Researcher: The target is a UspA domain-containing protein from Pseudomonadota: MKTLVLATDGSNYSDAAARCIADKTLFGSDVTVHVVHCMPDLSGDIKSLVGKAEVDAWYAEESTGAMASVCAILGAAGVPFERHALVGFPPERIVHHAQSAGAAAIVMGSHGRGVFVEALMGSVAGRVLAHAECPVVLVKAPKA

The starting design is a 68-residue minibinder: DLYAQFMRDFNALQAKLAKELKQLIADGGSKGEIEQGKKDILDALRDSIRKYLAKAVAMLDADDNPDA

In silico complex, binder last:
């Protein structure tokens, strides 16, 4: 059983990455998926004023919404998955989670402009490529 | 760096909203006004994140059509 990390922002690019896993052509069927979404951390002042329970509920609502489509895709294909809502700097948190889970790969959606362009733009995908210690698979979203 | 700019703006927005709610409390705002202020803060922060994501996606899509 291999663990794959699927990083999502809720976009159709993330959905394309999920469909790549779900069709089982590249990764096979002996996999489990950690679906990860990362929210920016809130300041201590905001947490103190709003309250921990409200902040935690807010994080959960936002991450659940962002992960919904990829989870539906994986579930329809019978692919086992877990949800992981992370907080912090997304490239760092994604890479750290992948290391901690012993992931065989990090799978991310890409617009298909190339790894070089994404790295130059300082994208999450480009930063993950720079720092990941496991293979990174960028799945190009189809142009319909 | 689009994410770095977003984080600067996001942190500035958090500081502004915290100051406004602290002022409402200091001015003797009702319990209901304070609770609405907390909800307004979270809504504004959500909107900021969604605008950043929409801008990031729009930039990638626009770059795909430079041949037009």
């Amino acid at each position: 059983m291999k663990t794959l990390v699927l990083a999502t922002d809720g976009s159709n690019y993330s959905d394309a990455a999920a469909r790549c896993i779900a069709d089982k052509t590249l990764f096979g069927s002996d996999v489990t998926v950690h679906v990860v979404h990362c929210m920016p951390d809130l300041s201590g002042d905001i947490k103190s004023l709003v309250g921990k329970a409200e902040v935690d509920a807010w994080y959960a609502e936002e991450s659940t919404g962002a992960m919904a489509s990829v989870c539906a895709i994986l579930g329809a294909a019978g692919v086992p998955f877990e949800r992981h809502a992370l907080v912090g700097f997304p490239p760092e948190r994604i890479v750290h989670h992948a290391q901690s889970a012993g992931a065989a790969a990090i799978v991310m959606g890409s617009h298909g402009r190339g790894v070089f362009v994404e790295a130059l733009m300082g994208s999450v995908a480009g930063r993950v490529l720079a720092h990941a210690e496991c293979p990174v698979v960028l799945v190009k979203a189809p142009k319909a | 760096d689009l994410y770095a700019q977003f984080m600067r703006d996001f942190n500035a927005l958090q500081a502004k909203l915290a100051k406004e709610l602290k002022q409402l409390i200091a001015d003797g705002g009702s319990k209901g006004e304070i609770e609405q202020g907390k909800k307004d803060i979270l809504d504004a922060l959500r909107d900021s994140i969604r605008k950043y994501l929409a801008k990031a996606v729009a930039m990638l899509d626009a770059d795909d059509n430079p041949d037009a």

How does it sit?

Modeller: All structures and outcomes here are computed rather than measured. The binder lays two helices against the target. On the first, Phe10 and Gln14 meet the target's loop from Pro40 to Ser43. On the second, Ile41, Leu42, Leu45 and Ile49 cover a hydrophobic patch including target Ile46, Val50 and Trp58, while Arg46 and Arg50 pair with target glutamates.

Researcher: What does glutamine in place of the binder's Leu21 do?

Modeller: It is predicted to be beneficial, making this design the incumbent. Either first-helix side chain rests on target Leu49. Elsewhere, binder Asp1, Ile41 and Ile49 gain contacts with target Gly122, Val50 and Met39 respectively, so the binder may settle more snugly.

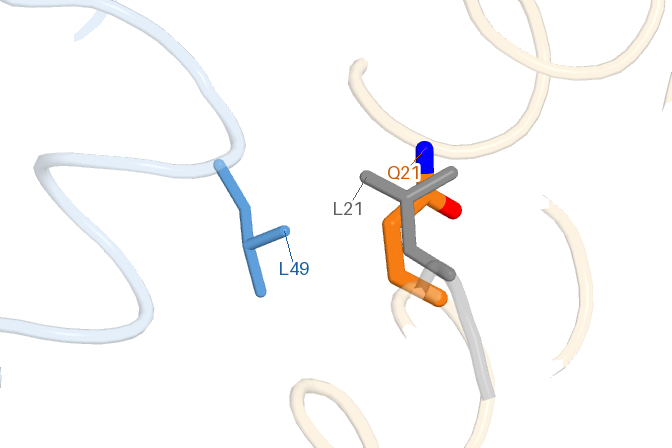
Glutamine (orange) in place of Leu21 (gray), with target Leu49 (blue). In every panel, a dashed line is a polar contact in that particular model; the description keeps to bonds found in a majority of the models.

Researcher: And lysine in place of Leu42?

Modeller: That scores below the incumbent. This second-helix leucine lies against target Val50 and Trp58. Lysine keeps Trp58 and forms a salt bridge with target Glu54, but loses Val50 and a backbone hydrogen bond to Trp58. The charge pair apparently cannot repay those losses.

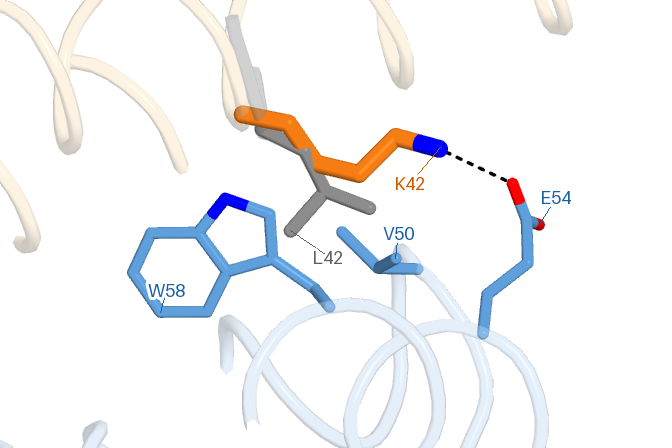
Lysine in place of Leu42, with target Val50, Glu54 and Trp58.

Researcher: What about isoleucine in place of Asp1, tyrosine in place of Leu60 and serine in place of Asp63?

Modeller: Together they score far below the incumbent. The binder's first residue trades target Gly122 and a salt bridge with Arg127 for contact with Glu118. Tyr60, on the second helix, keeps target Tyr13 and His111, but binder Asp61 loses its hydrogen bond to Tyr13. Loop position 63 stays peripheral. The blame cannot be assigned to one change.

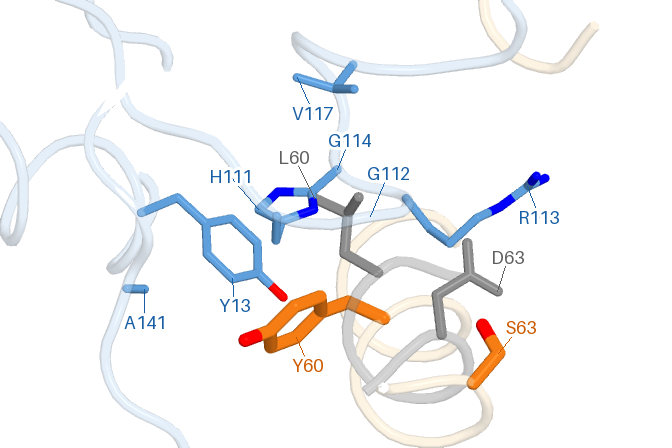
Tyrosine in place of Leu60 and serine in place of Asp63, with target Tyr13, His111 and Arg113.

Researcher: Isoleucine in place of Phe10?

Modeller: The change is predicted to be deleterious. The ring reaches from the first helix to target Pro40 and Leu42, whereas isoleucine only grazes Pro40. It is probably too short to cover this loop.

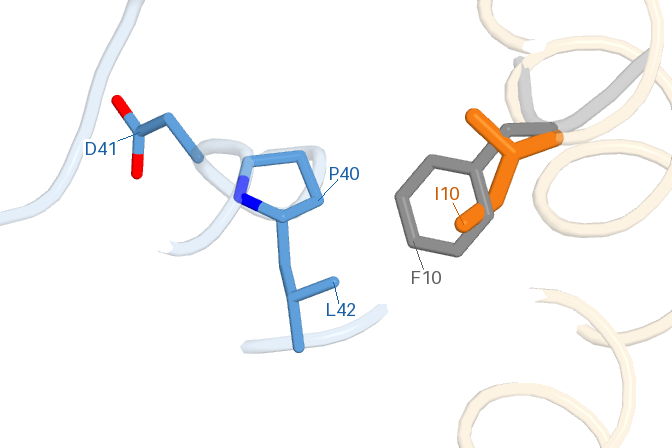
Isoleucine in place of Phe10, with target Pro40 and Leu42.

Researcher: How does aspartate in place of Leu17 fare?

Modeller: It scores below the incumbent. Both residues only brush target Ile46, so the contacts do not explain it. Aspartate is a poor helix former and may unsettle the first helix.

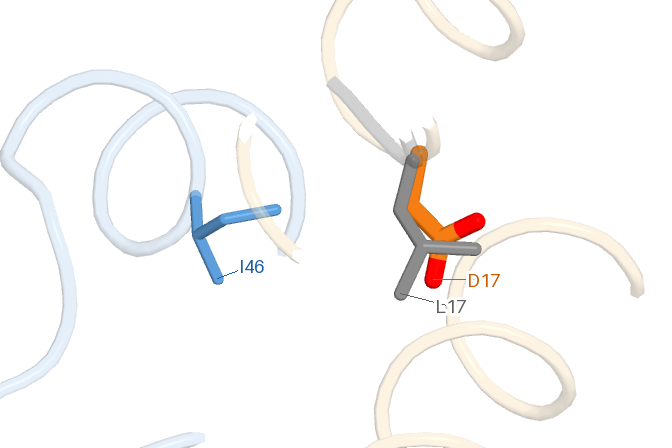
Aspartate in place of Leu17, with target Ile46.

Researcher: Serine in place of Asp1?

Modeller: This design scores above the incumbent and replaces it. Serine keeps the terminal contact with target Gly122 and gives up the salt bridge to Arg127. That bridge seems dispensable, though the contacts leave the gain unexplained.

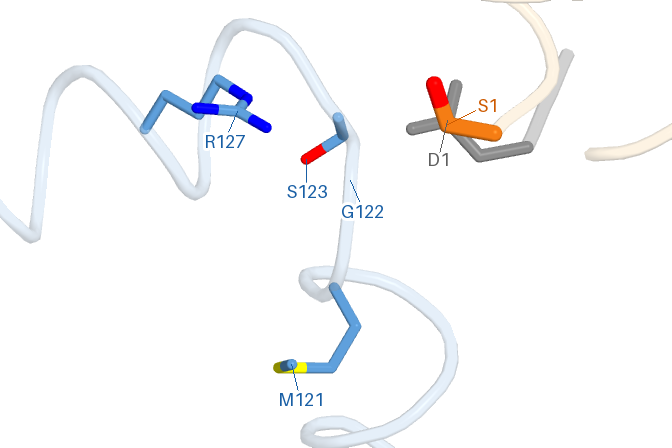
Serine in place of Asp1, with target Gly122 and Arg127.

Researcher: What happens with tryptophan in place of Ile41?

Modeller: It is predicted to be strongly deleterious. Isoleucine, on the second helix, fits against target Ile46 and Val50. Tryptophan touches both and adds Leu49, but its bulk probably disturbs an already close fit.

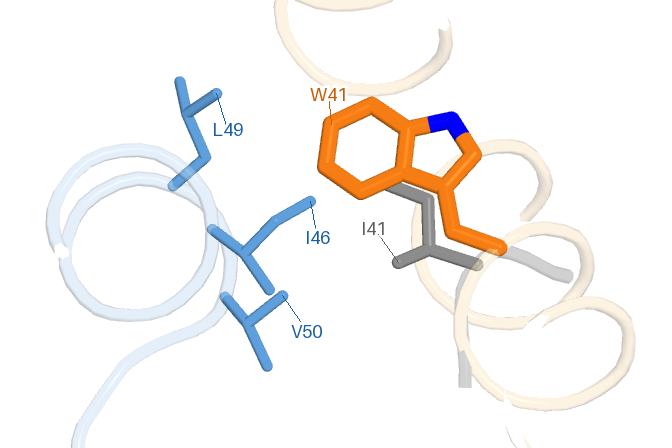
Tryptophan in place of Ile41, with target Ile46, Leu49 and Val50.

Researcher: And isoleucine in place of Ala18?

Modeller: The design scores below the incumbent. From the first helix, alanine hardly reaches target Asp45, Ile46 and Leu49, while isoleucine presses against them. A small residue may let the helices approach more comfortably.

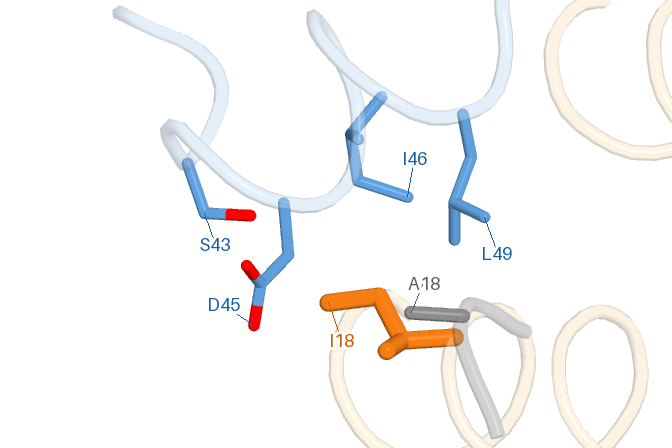
Isoleucine in place of Ala18, with target Asp45, Ile46 and Leu49.

Researcher: Tyrosine in place of Leu45?

Modeller: That scores far below the incumbent. Tyrosine retains this second-helix position's contact with target Trp58, adds target Leu42 and hydrogen-bonds to the Pro40 backbone. However, binder Tyr3, Met7 and Phe10 lose target Pro90, Pro40 and Leu42 respectively, suggesting that the larger ring displaces the first helix.

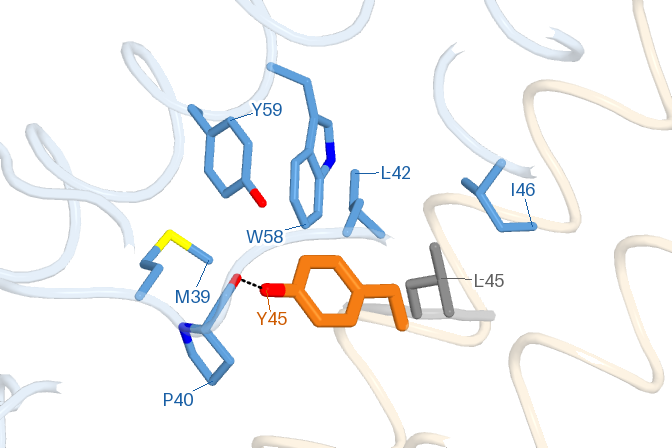
Tyrosine in place of Leu45, with target Pro40, Leu42 and Trp58.

Researcher: Leucine in place of Ile25?

Modeller: It is predicted to be neutral, so the incumbent stays. Both isomers merely skim target Leu49 from the first helix, where their branching seems unimportant.

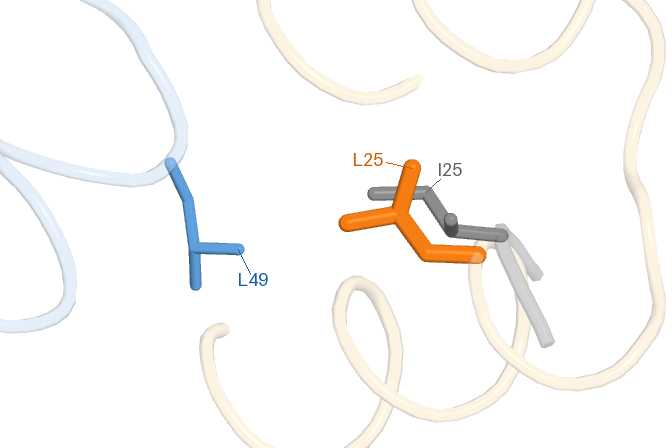
Leucine in place of Ile25, with target Leu49.

Researcher: What about glutamine in place of Asp63?

Modeller: It scores level with the incumbent and is not kept. This loop position exchanges target His111 for a faint touch on Ala119, and binder Ile49 loses target Met39. Neither lost contact appears decisive.

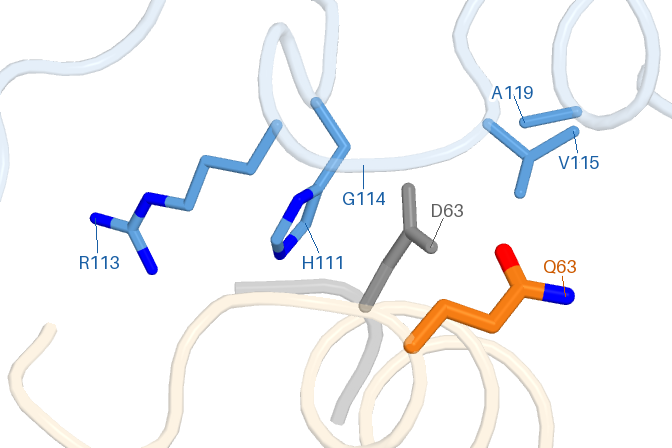
Glutamine in place of Asp63, with target His111 and Ala119.

Researcher: Lysine in place of Tyr3, tyrosine in place of Gln21 and glutamate in place of Asp63?

Modeller: The combination is predicted to be strongly deleterious. On the first helix, position 3 loses target Phe89 and Pro90, while position 21 keeps Leu49. Position 63 lets go of target His111, and binder Met7, Ile49 and Leu53 also lose contacts. The interface seems to loosen widely, with no single cause isolated.

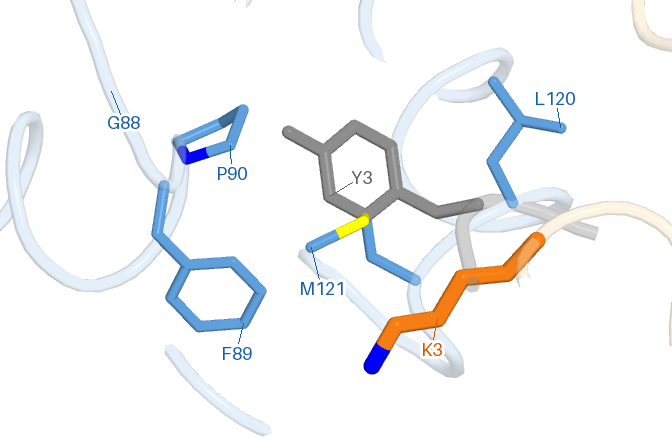
Lysine in place of Tyr3, with target Phe89 and Pro90.

Researcher: Lysine in place of Ala56, alanine in place of Leu60 and glycine in place of Asp63?

Modeller: This combination is predicted to be beneficial and becomes the incumbent. Ala56, on the second helix, has no stable partner, whereas lysine forms a salt bridge with target Asp9 and leans on His111. Ala60 keeps target Tyr13 and His111, adding a backbone hydrogen bond to Tyr13. Gly63 leaves His111 and grazes target Arg113. The new polar contacts plausibly help, but the credit belongs to the set.

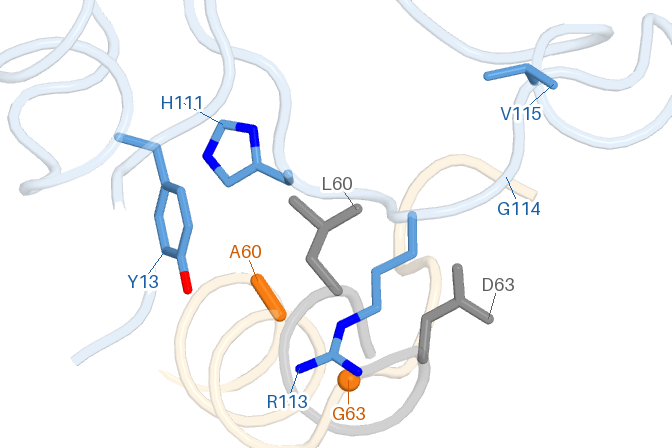
Alanine in place of Leu60 and glycine in place of Asp63, with target Tyr13, His111 and Arg113.

Researcher: Isoleucine in place of Lys22?

Modeller: The prediction is neutral, and lysine stays. This first-helix position keeps target Leu49 but loses its salt bridge with Asp45, which presumably adds little.

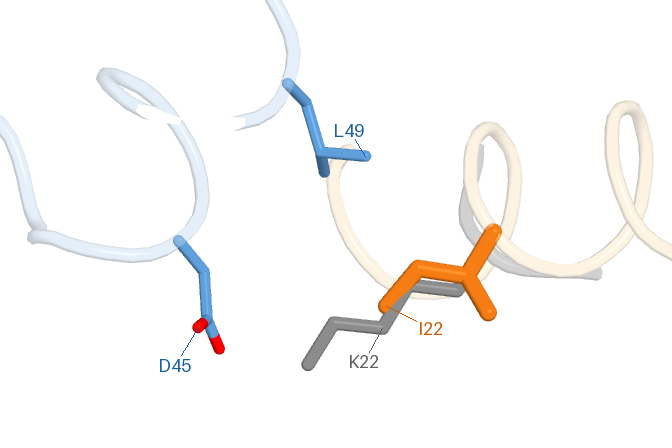
Isoleucine in place of Lys22, with target Asp45 and Leu49.

Researcher: And aspartate in place of Asn65?

Modeller: It scores about the same, leaving the incumbent in place. Both similarly sized residues meet target Gly112 from the binder's tail, and the added charge seems tolerated.

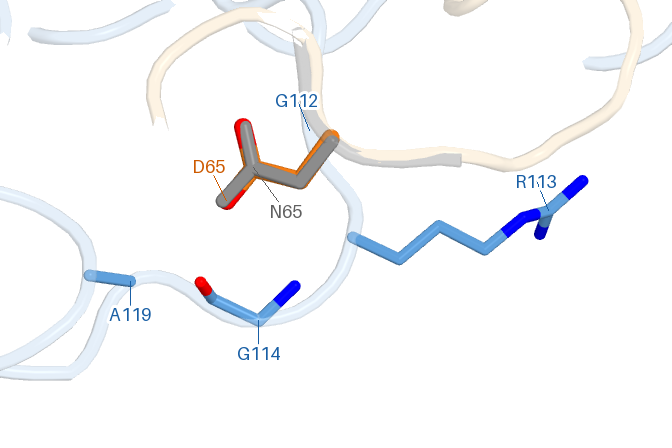
Aspartate in place of Asn65, with target Gly112.

Researcher: Lysine in place of Leu53?

Modeller: This is predicted to be neutral and is not carried forward. The second-helix leucine rests against target Asp9, whereas lysine hydrogen-bonds to that residue's backbone and to target His37. Those bonds may only offset the cost of shedding water.

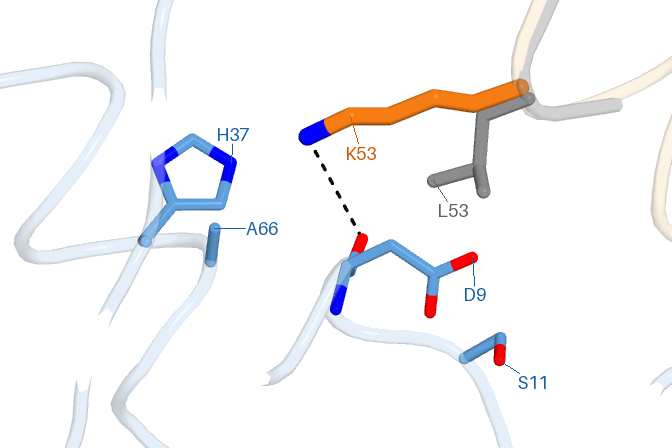
Lysine in place of Leu53, with target Asp9 and His37.

Researcher: How about phenylalanine in place of Gln14?

Modeller: It scores below the incumbent. Glutamine, on the first helix, touches target Leu42 and Ile46 and hydrogen-bonds to the Ser43 backbone. The ring meets target Asp45 and Ile46 but cannot make that bond, and binder Ile41, Arg46 and Ile49 lose contacts. A slimmer, polar side chain probably suits this backbone better.

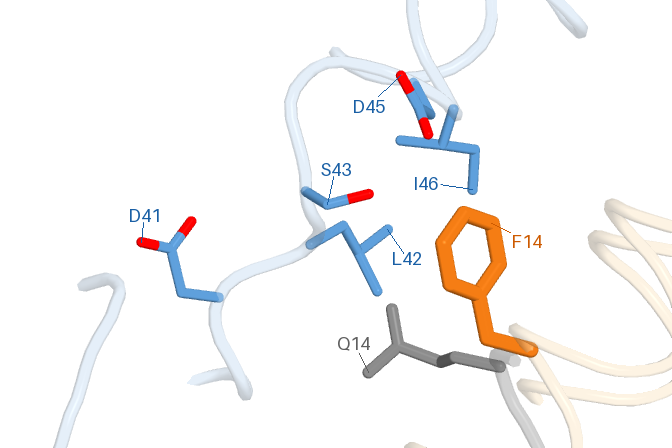
Phenylalanine in place of Gln14, with target Leu42, Ser43, Asp45 and Ile46.

Researcher: Arginine in place of Tyr3?

Modeller: The change is predicted to be neutral, so tyrosine stays. Tyrosine covers target Phe89, Pro90 and Val124, while arginine retains only Pro90. An aromatic ring therefore seems optional here.

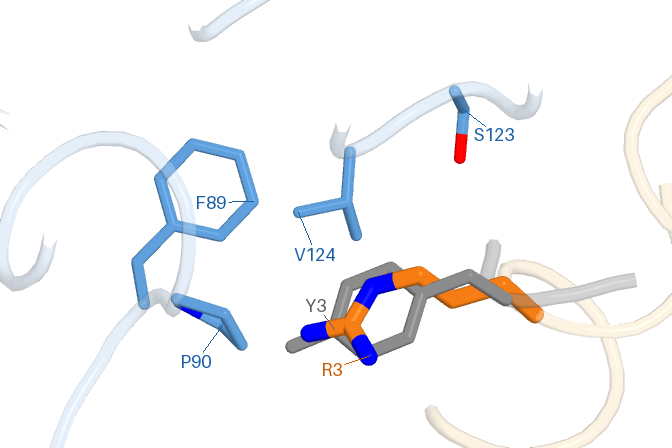
Arginine in place of Tyr3, with target Phe89, Pro90 and Val124.

Researcher: Which design ranks highest overall?

Modeller: The one carrying Ser1, Gln21, Lys56, Ala60 and Gly63. It scores far above the start, with a confidently predicted interface: SLYAQFMRDFNALQAKLAKEQKQLIADGGSKGEIEQGKKDILDALRDSIRKYLAKKVAMADAGDNPDA

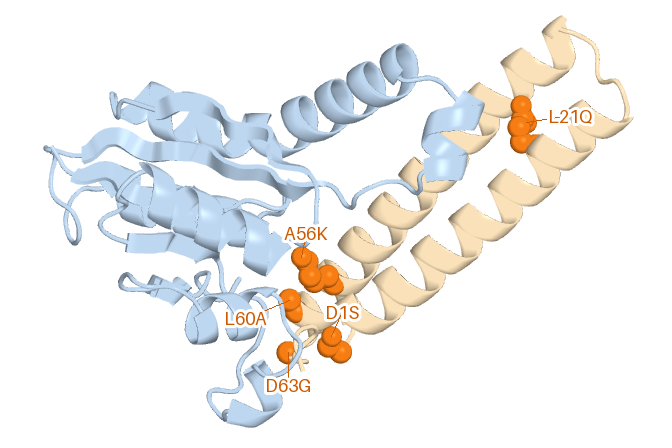
The final complex, with the target pale blue, the binder pale orange and side chains that differ from the start as orange spheres.

Researcher: What does this target want from a binder?

Modeller: The predictions favor a closely fitted hydrophobic core: binder Phe10 over target Pro40 and Leu42, and medium-sized aliphatic residues at binder positions 41, 42 and 45 against target Ile46, Val50 and Trp58. Around it, they favor the binder's hydrogen-bonding Gln14, Leu17, small Ala18, Gln21 and Ser1, plus Lys56, Ala60 and Gly63 as a group. Binder Ile49 extends the core, and Arg46 and Arg50 meet the acidic patch at target Glu61 and Glu62, though no design varies them.

Binder positions 3, 22, 25, 53, 63 and 65 each tolerate the single change tried. The predictions argue most strongly against large aromatics at 41 and 45, and also against lysine at 42, aspartate at 17, a shorter side chain at 10 and extra bulk at 14 or 18. On this surface, added contact appears to matter less than preserving the fit of both helices.